Designing a minibinder against rice ORR29

The starting design was a 93-residue helical minibinder set against the response regulatory domain of ORR29, a two-component response regulator from Oryza sativa subsp. japonica. All structures and outcomes here were computed, not measured.

Target sequence: SAMVIDEDKCHADSTSYMLSAELNFSVTVFTSPIKALDFLQNHAEGVDLVLADVHMEEMNGFDFLKVARELHKSIQVIMMSTETTMYTMKRCVKLGAQFLVNKPLDAGTIKNLWQYVD

Starting design: GPTLEEELRDPEFLEVLEILRRGTRRRLRKAERLIEELPAMVESGVAEQKPIPGLHPEGESPEATMRIYEEARRELREDLRILDELIEKSRAA

Co-folded model of the target and the binder:
């Protein structure tokens, strides 16, 4: 299964649809990173992949990534951003993300995510 | 932002490159394993019974799935070559 965390509901649903349609994931959508962390605390072993937005007002994506990795050291997190600068990439990688992808996600990107699933 | 030349002198950049190389190596091994295993899975009927969530694209033929894996292998090999080159340059700077 996969989790999608994005405060923009439309983008979150679009991402969820593509993961479900292209890779047959069972997807749980969160517009609140705090609620996503609460869910993850209780259900992490069933989550194969997490896609999280970098830019969130409630809790920025970097802080989300740090906490998620502390809860489950082996969790596979891919960060999403409309701006994929070298600074953002370096920070994501240092914090333990598997990859950083551009928003909006296209089908080609989605079809390659199998690489990150154990 | 910093130029590539400035990044090559930054020890934090080298650390990031090494992390990326480890991940790229892991993904390459996965792609190579799947390429090796897919023909047997098709012969036994496993690959055509049900899509495995996250393993390969929904509704793709085995031939199309193989092409996806082979393209990924090609791209990962190139990524690894580039990462090796950048790490060598960063260590020399």
């Amino acid at each position: 299964s996969a989790m999608v965390i994005d405060e923009d509901k439309c983008h979150a649903d679009s991402t969820s649809y593509m993961l479900s349609a292209e890779l047959n994931f069972s997807v749980t959508v969160f517009t609140s990173p705090i609620k996503a962390l609460d869910f993850l605390q209780n259900h992490a072993e069933g989550v194969d992949l997490v896609l999280a937005d970098v830019h969130m007002e409630e809790m920025n994506g970097f802080d989300f990534l740090k906490v998620a990795r502390e809860l489950h050291k082996s969790i596979q997190v891919i960060m999403m951003s409309t701006e994929t600068t070298m600074y953002t990439m370096k920070r994501c990688v240092k914090l333990g993300a598997q990859f950083l992808v551009n928003k909006p996600l296209d089908a080609g990107t989605i079809k390659n995510l199998w690489q990150y699933v154990d | 932002g910093p130029t590539l030349e400035e990044e090559l002198r930054d020890p934090e950049f080298l650390e990031v490159l090494e992390i990326l190389r480890r991940g790229t190596r892991r993904r390459l091994r996965k792609a190579e394993r799947l390429i090796e295993e897919l023909p047997a899975m098709v012969e036994s009927g496993v690959a055509e019974q049900k899509p495995i969530p996250g393993l390969h694209p929904e509704g793709e033929s085995p031939e199309a799935t193989m092409r996806i894996y082979e393209e990924a292998r090609r791209e990962l090999r190139e990524d690894l070559r580039i990462l090796d080159e950048l790490i060598e340059k960063s260590r020399a700077a």

The binder's second helix made most of the contacts. Its Glu12 and Glu15 formed salt bridges with target Lys94, while Glu7, on the first helix, paired with target Lys90. Binder Val16, Ile19 and Leu20 covered target Val93. Farther along, Arg27 hydrogen-bonded to target Gln115, and Lys30 to the backbone of target Trp114 and Val117. Binder Leu34 joined Ile68, Tyr69 and Ala72 of the third helix around that tryptophan. In a binder loop, Gly54 and Glu58 made backbone hydrogen bonds with target Leu23 and Glu22, respectively.

Each design below added two binder mutations to the best design so far and was compared with it.

1. When introduced together, Glu7Ser and Pro51Glu impaired predicted binding. Serine, short and uncharged, lost the salt bridge to target Lys90 and only grazed target Met86. Glu51 gave up proline's slight contact with target Asn24. Binder Pro53 gained packing on target Phe25, apparently too little to compensate.

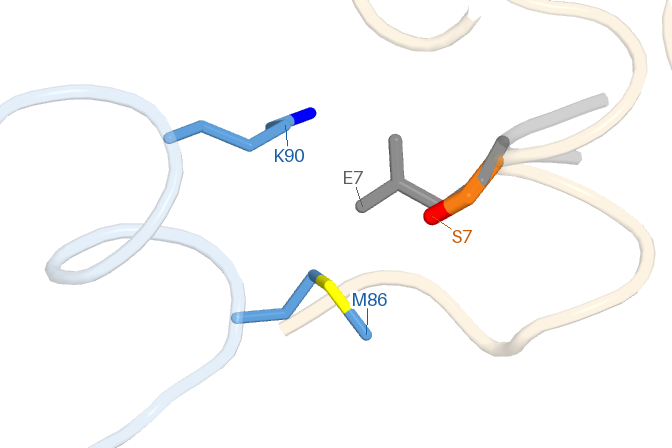
Glu7Ser beside target Met86 and Lys90, with the old side chain gray, the new one orange and target residues blue. These views use one predicted model apiece and draw its polar contacts as dashes; the text counts only contacts that most of the models share.

2. Glu7Arg with Gly54Phe destabilized the modelled complex. Arginine could not replace an acid opposite target Lys90. Phe54 lay against target Leu23, Lys111 and Trp114, but glycine's backbone hydrogen bond disappeared, as did binder Leu20's contact with target Val93. The added packing seemed not to repay these losses.

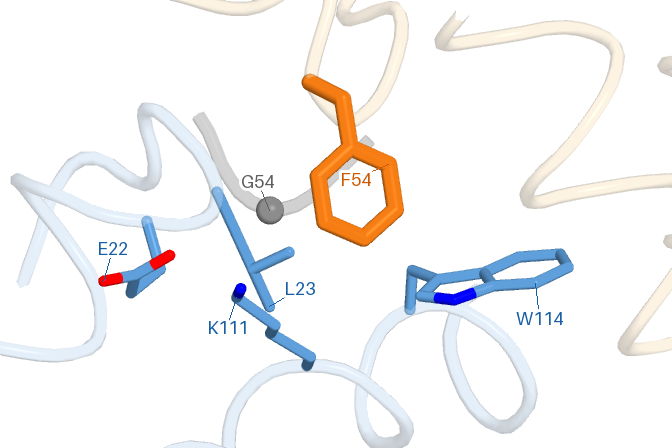
Gly54Phe near target Glu22, Leu23, Lys111 and Trp114, with the old binder overlaid on the new pose.

3. Predicted affinity for the Glu15Gln, Arg27His variant fell sharply, and the binder could not be placed reliably. Glutamine lacked the charge that had paired with target Lys94, and histidine lacked arginine's reach toward target Gln115 and Tyr116. Either could have been responsible.

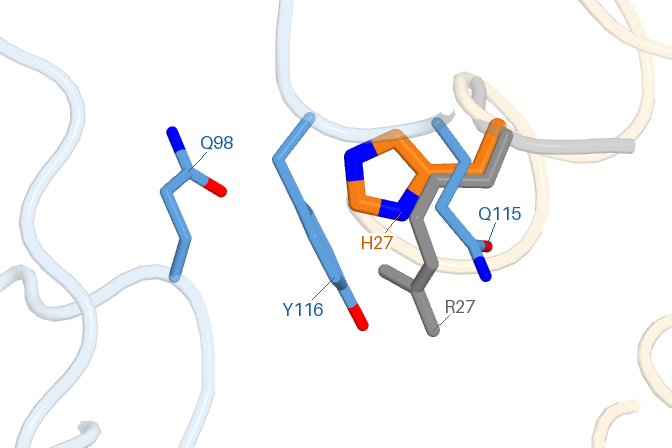
Arg27His with target Gln98, Gln115 and Tyr116.

4. After Phe13Val and Lys30Leu, the binder was expected to hold on far more loosely. Position 13 touched the target only lightly before and after. Leu30 rested on target Trp114 and Gln115 but had no amino group to bond with the backbone of Trp114 and Val117, probably the greater cost.

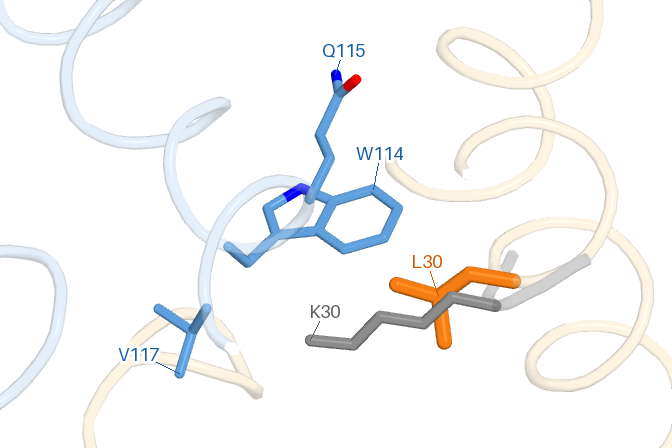
Lys30Leu with target Trp114, Gln115 and Val117.

5. Glu15Asp and Glu58Arg had little effect on predicted binding. The shorter acid still paired with target Lys94. Arg58 kept the backbone bond to target Glu22, which needs no particular side chain, while contacting target Ala21 and hydrogen-bonding to Asn24. With no clear gain, the starting design remained the best so far.

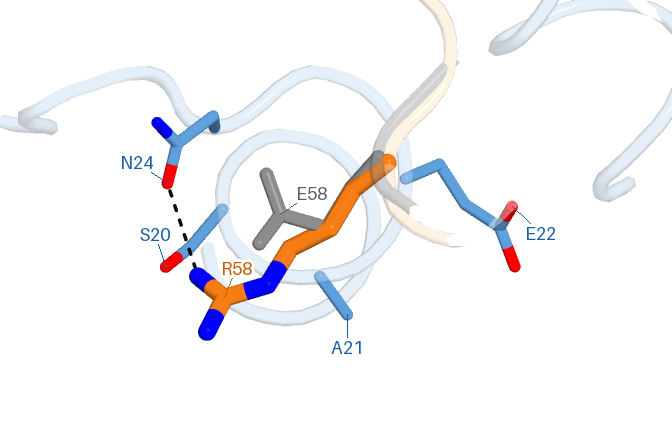
Glu58Arg with target Ser20, Ala21, Glu22 and Asn24.

6. Phe13Lys with Pro53Ala made the computed complex less stable. Lys13 pressed against target Met86 and Lys90, bringing two positive charges together, and binder Glu7 lost its salt bridge to Lys90. Repulsion was a plausible cause, since Ala53 brushed target Leu23 and Asn24 just as proline had.

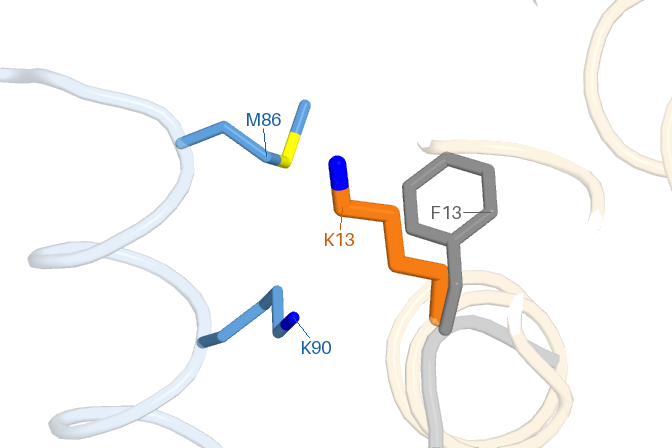
Phe13Lys with target Met86 and Lys90.

7. For Arg27Phe with Gly54Tyr, predicted affinity dropped steeply, and no trustworthy binding arrangement emerged. Phenylalanine could not supply arginine's hydrogen bond to target Gln115, and tyrosine put a large ring where glycine had approached the backbone of target Leu23. Both positions had now been changed in two poorer designs, though never alone.

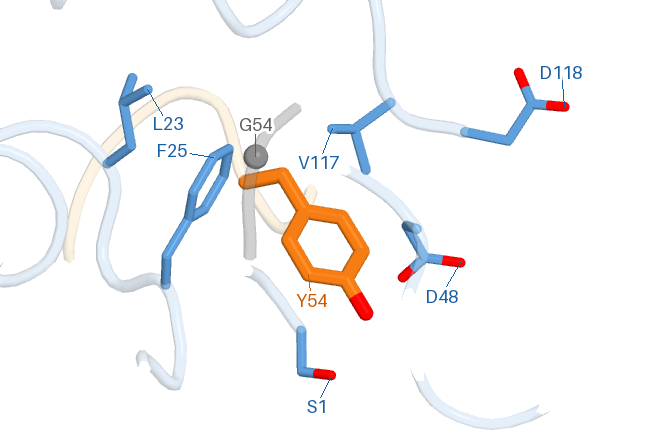
Gly54Tyr with target Ser1, Leu23, Phe25, Asp48, Val117 and Asp118.

8. With Leu20Pro and Leu34Phe, the predicted hold on the target was much looser, and the binder's position became uncertain. The leucines had covered target Val93 and Trp114, respectively. Proline cannot donate a backbone hydrogen bond, so it may have distorted the second helix as well as removing a hydrophobic contact.

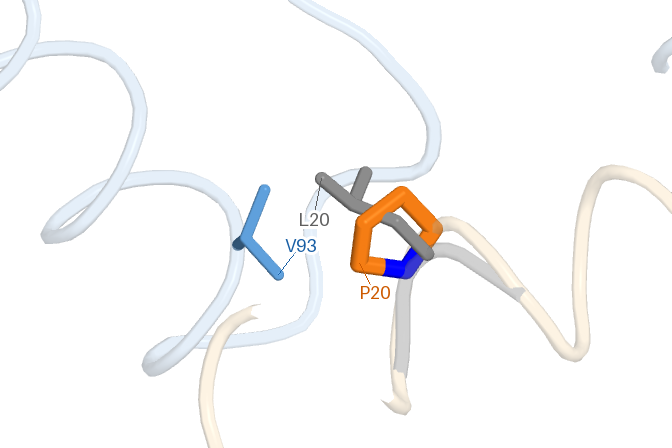
Leu20Pro near target Val93, with the variant overlaid on the earlier pose.

9. Introducing Val16His and Ala72Val severely impaired predicted binding and left no dependable model of the complex. Val16 had nestled among target Lys90, Val93 and Lys94, and Ala72 against target Trp114. Both replacements were larger, and histidine more polar, so either might have fitted poorly.

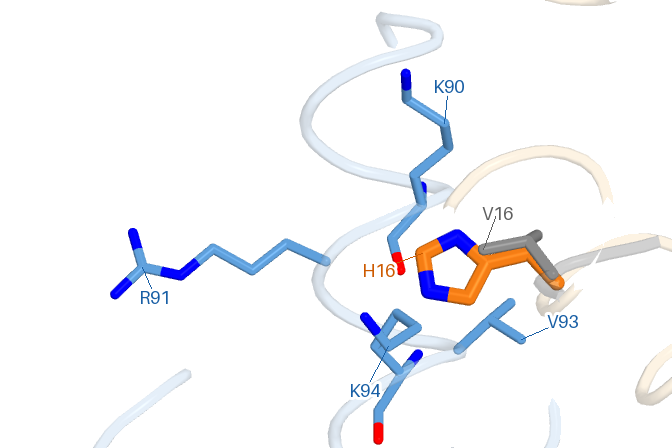
Val16His near target Lys90, Arg91, Val93 and Lys94, with the variant overlaid on the earlier pose.

10. Leu34Phe with Pro57Glu left the stability of the modelled complex about unchanged, and the pair was not kept. Phe34 lay on target Trp114 as leucine had, which pointed to Leu20Pro as the likelier problem in design 8. In the binder loop, Glu57 made no lasting contact and Gly54 lost its bond to target Leu23, while His56 gained packing on target Glu22.

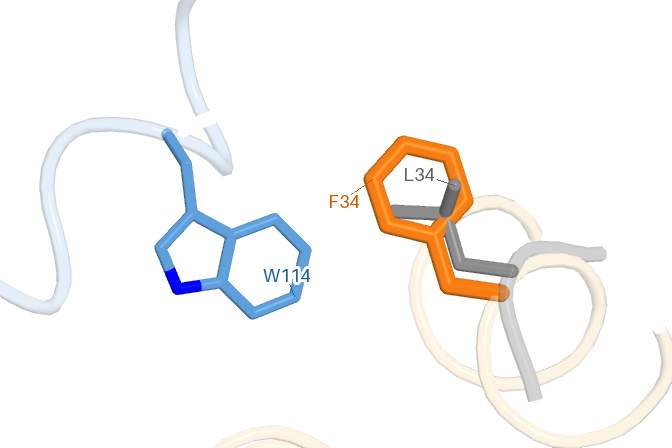
Leu34Phe with target Trp114.

11. Predicted affinity for the Lys30Pro, Pro57Ile variant went far down, with no reliable placement on the target. Pro57 had only skimmed target Glu22 and Leu23, and its replacement had just been tolerated. Suspicion therefore fell on Pro30, which removed lysine's hydrogen-bonding group and could also bend the helix.

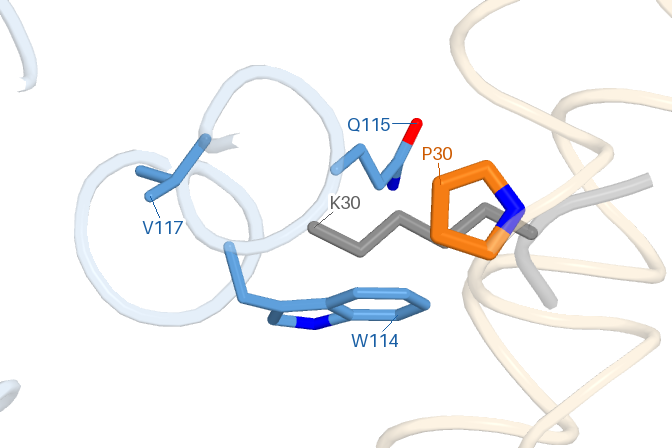
Lys30Pro near target Trp114, Gln115 and Val117, with the variant overlaid on the earlier pose.

12. After Asp10Pro and Glu60Met, the binder was predicted to hold on much more loosely, and its docking was uncertain. These loop acids had made only marginal contact with target Lys90 and Lys111, respectively, so the contacts did not explain the size of the loss. Weaker charge attraction or altered loop shape might have contributed.

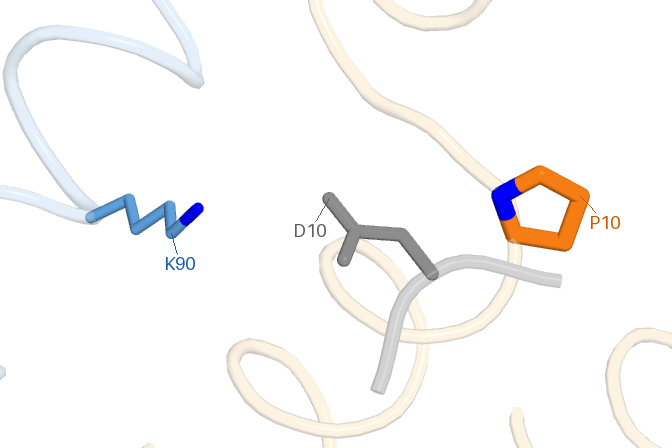
Asp10Pro with target Lys90.

13. Glu7Leu and Arg26Pro together impaired predicted binding. Leucine forfeited the salt bridge to target Lys90, and proline the slight contact with target Gln98. Binder Val16 also came away from target Val93 and Lys94, and Leu20 from Val93, suggesting that the proline had disturbed their helix.

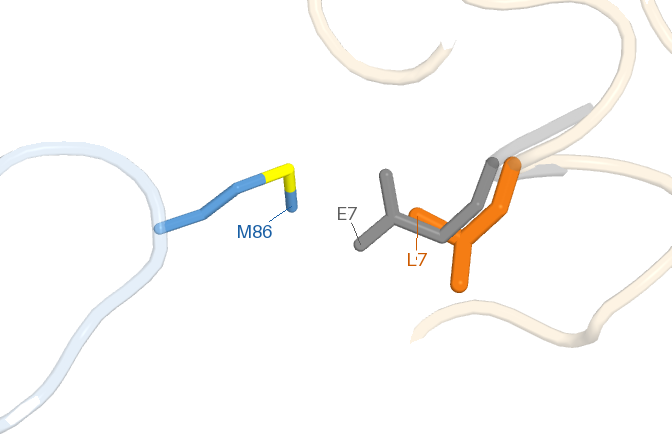
Glu7Leu near target Met86, with the old binder overlaid on the new pose.

14. Glu12Asp with Gly59Ala stabilized the modelled complex. Asp12 kept the salt bridge to target Lys94 and now also packed against it, while binder Glu15 lost its own packing there. Position 59 had no steady target contact either way. The shorter acid may have fitted better, or alanine may have stiffened the loop. This became the best design so far.

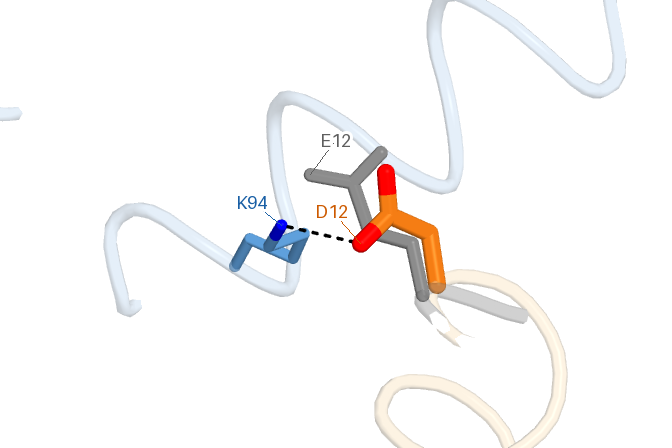
Glu12Asp with target Lys94.

15. Predicted affinity for the Ile52Arg, Leu55Glu variant went up. Position 52 remained out of steady contact, and Glu55 only brushed target Trp114 and Val117. The gains appeared elsewhere: binder Arg26 hydrogen-bonded to target Gln98, Pro57 settled on target Trp114, and Glu58 regained its backbone bond with target Glu22. The polar replacements perhaps favored a better loop conformation, and both were carried forward.

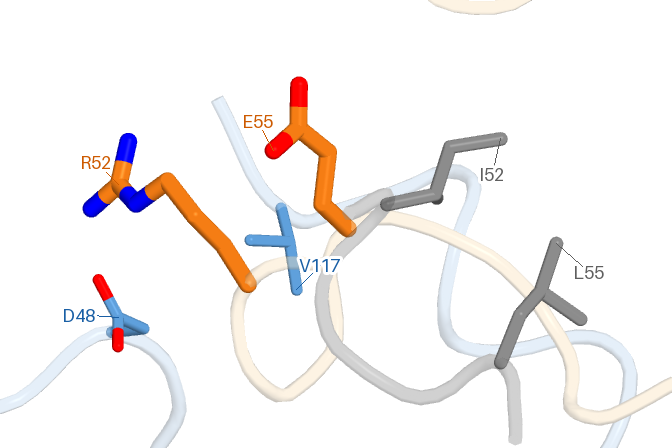
Leu55Glu and Ile52Arg with target Asp48 and Val117, the old binder overlaid on the new pose.

16. With Ala31Glu and Glu55Tyr, the binder's expected grip was far looser, and no convincing complex was found. Both positions had lain at the edge of target Trp114. A charged group at 31 or a bulky ring at 55 might have crowded that region, but the light earlier contacts could not settle which.

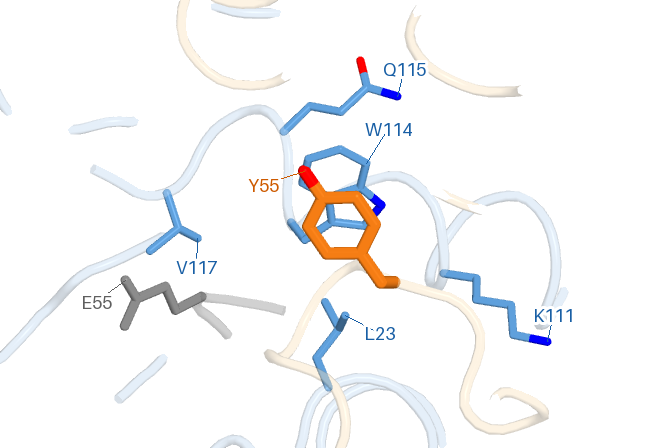
Glu55Tyr near target Leu23, Lys111, Trp114, Gln115 and Val117, with the variant overlaid on the earlier pose.

17. When introduced into the binder, His56Tyr and Tyr69Phe improved predicted binding. Tyr56 packed against target Trp114, which histidine had merely grazed, and Phe69 kept its contact there without the hydroxyl. A fuller hydrophobic enclosure of the tryptophan was a plausible explanation. Binder Pro51 gained a backbone hydrogen bond to target Asn24 and Pro57 reached target Leu23, although Glu58 let go of target Glu22. Both mutations were kept.

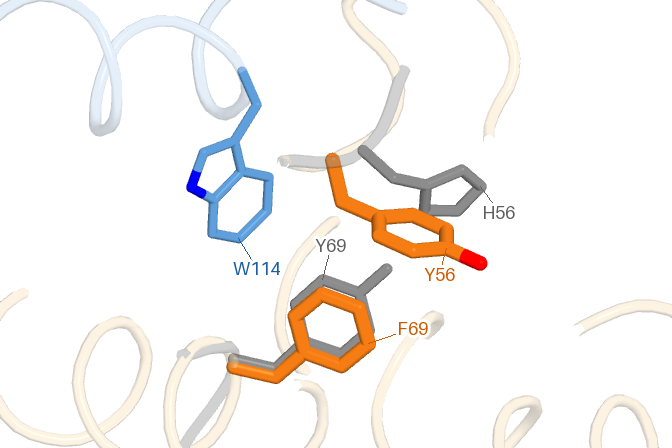
His56Tyr and Tyr69Phe with target Trp114.

18. Asp12Ala with Arg27Leu greatly destabilized the computed complex, leaving the binder without a well-defined position. Alanine could not form the salt bridge to target Lys94, and leucine could not make arginine's hydrogen bonds, by then to both target Gln115 and Tyr116. Their separate costs were unknown.

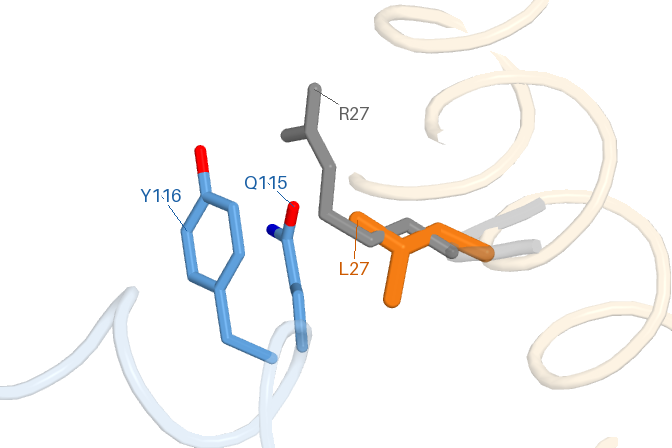
Arg27Leu near target Gln115 and Tyr116, with the variant overlaid on the earlier pose.

The best overall was design 17, which carried Glu12Asp, Ile52Arg, Leu55Glu, His56Tyr, Gly59Ala and Tyr69Phe. Its interface was modelled with confidence, and it was predicted to bind far better than the starting design.

Final design: GPTLEEELRDPDFLEVLEILRRGTRRRLRKAERLIEELPAMVESGVAEQKPRPGEYPEAESPEATMRIFEEARRELREDLRILDELIEKSRAA

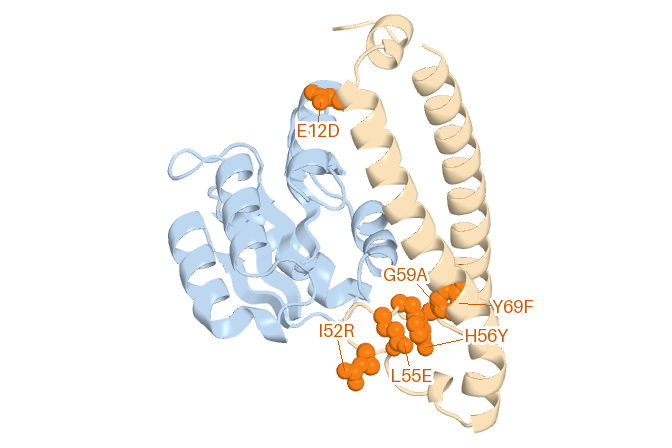
The whole final complex, with the target pale blue, the binder pale orange and side chains that differ from the start as orange spheres.

Because mutations came in pairs, the lessons for single positions remained inferences. The predictions favored acids at binder positions 7, 10, 12 and 15, facing target Lys90 and Lys94, and hydrophobic Val16, Ile19 and Leu20 over target Val93. They favored long hydrogen-bond donors in the second helix: Arg26 for target Gln98, Arg27 for target Gln115 and Tyr116, and Lys30 for the backbone of target Trp114 and Val117. They also favored enclosing target Trp114 with leucine or phenylalanine at binder position 34, aromatic rings at 56 and 69, and Pro57, Ile68 and Ala72, while Gly54 stayed close to target Leu23.

The predictions argued against prolines within the second helix, positive charge beside target Lys90, replacing Arg27 or Lys30, and added bulk at binder positions 16, 31, 54 and 72.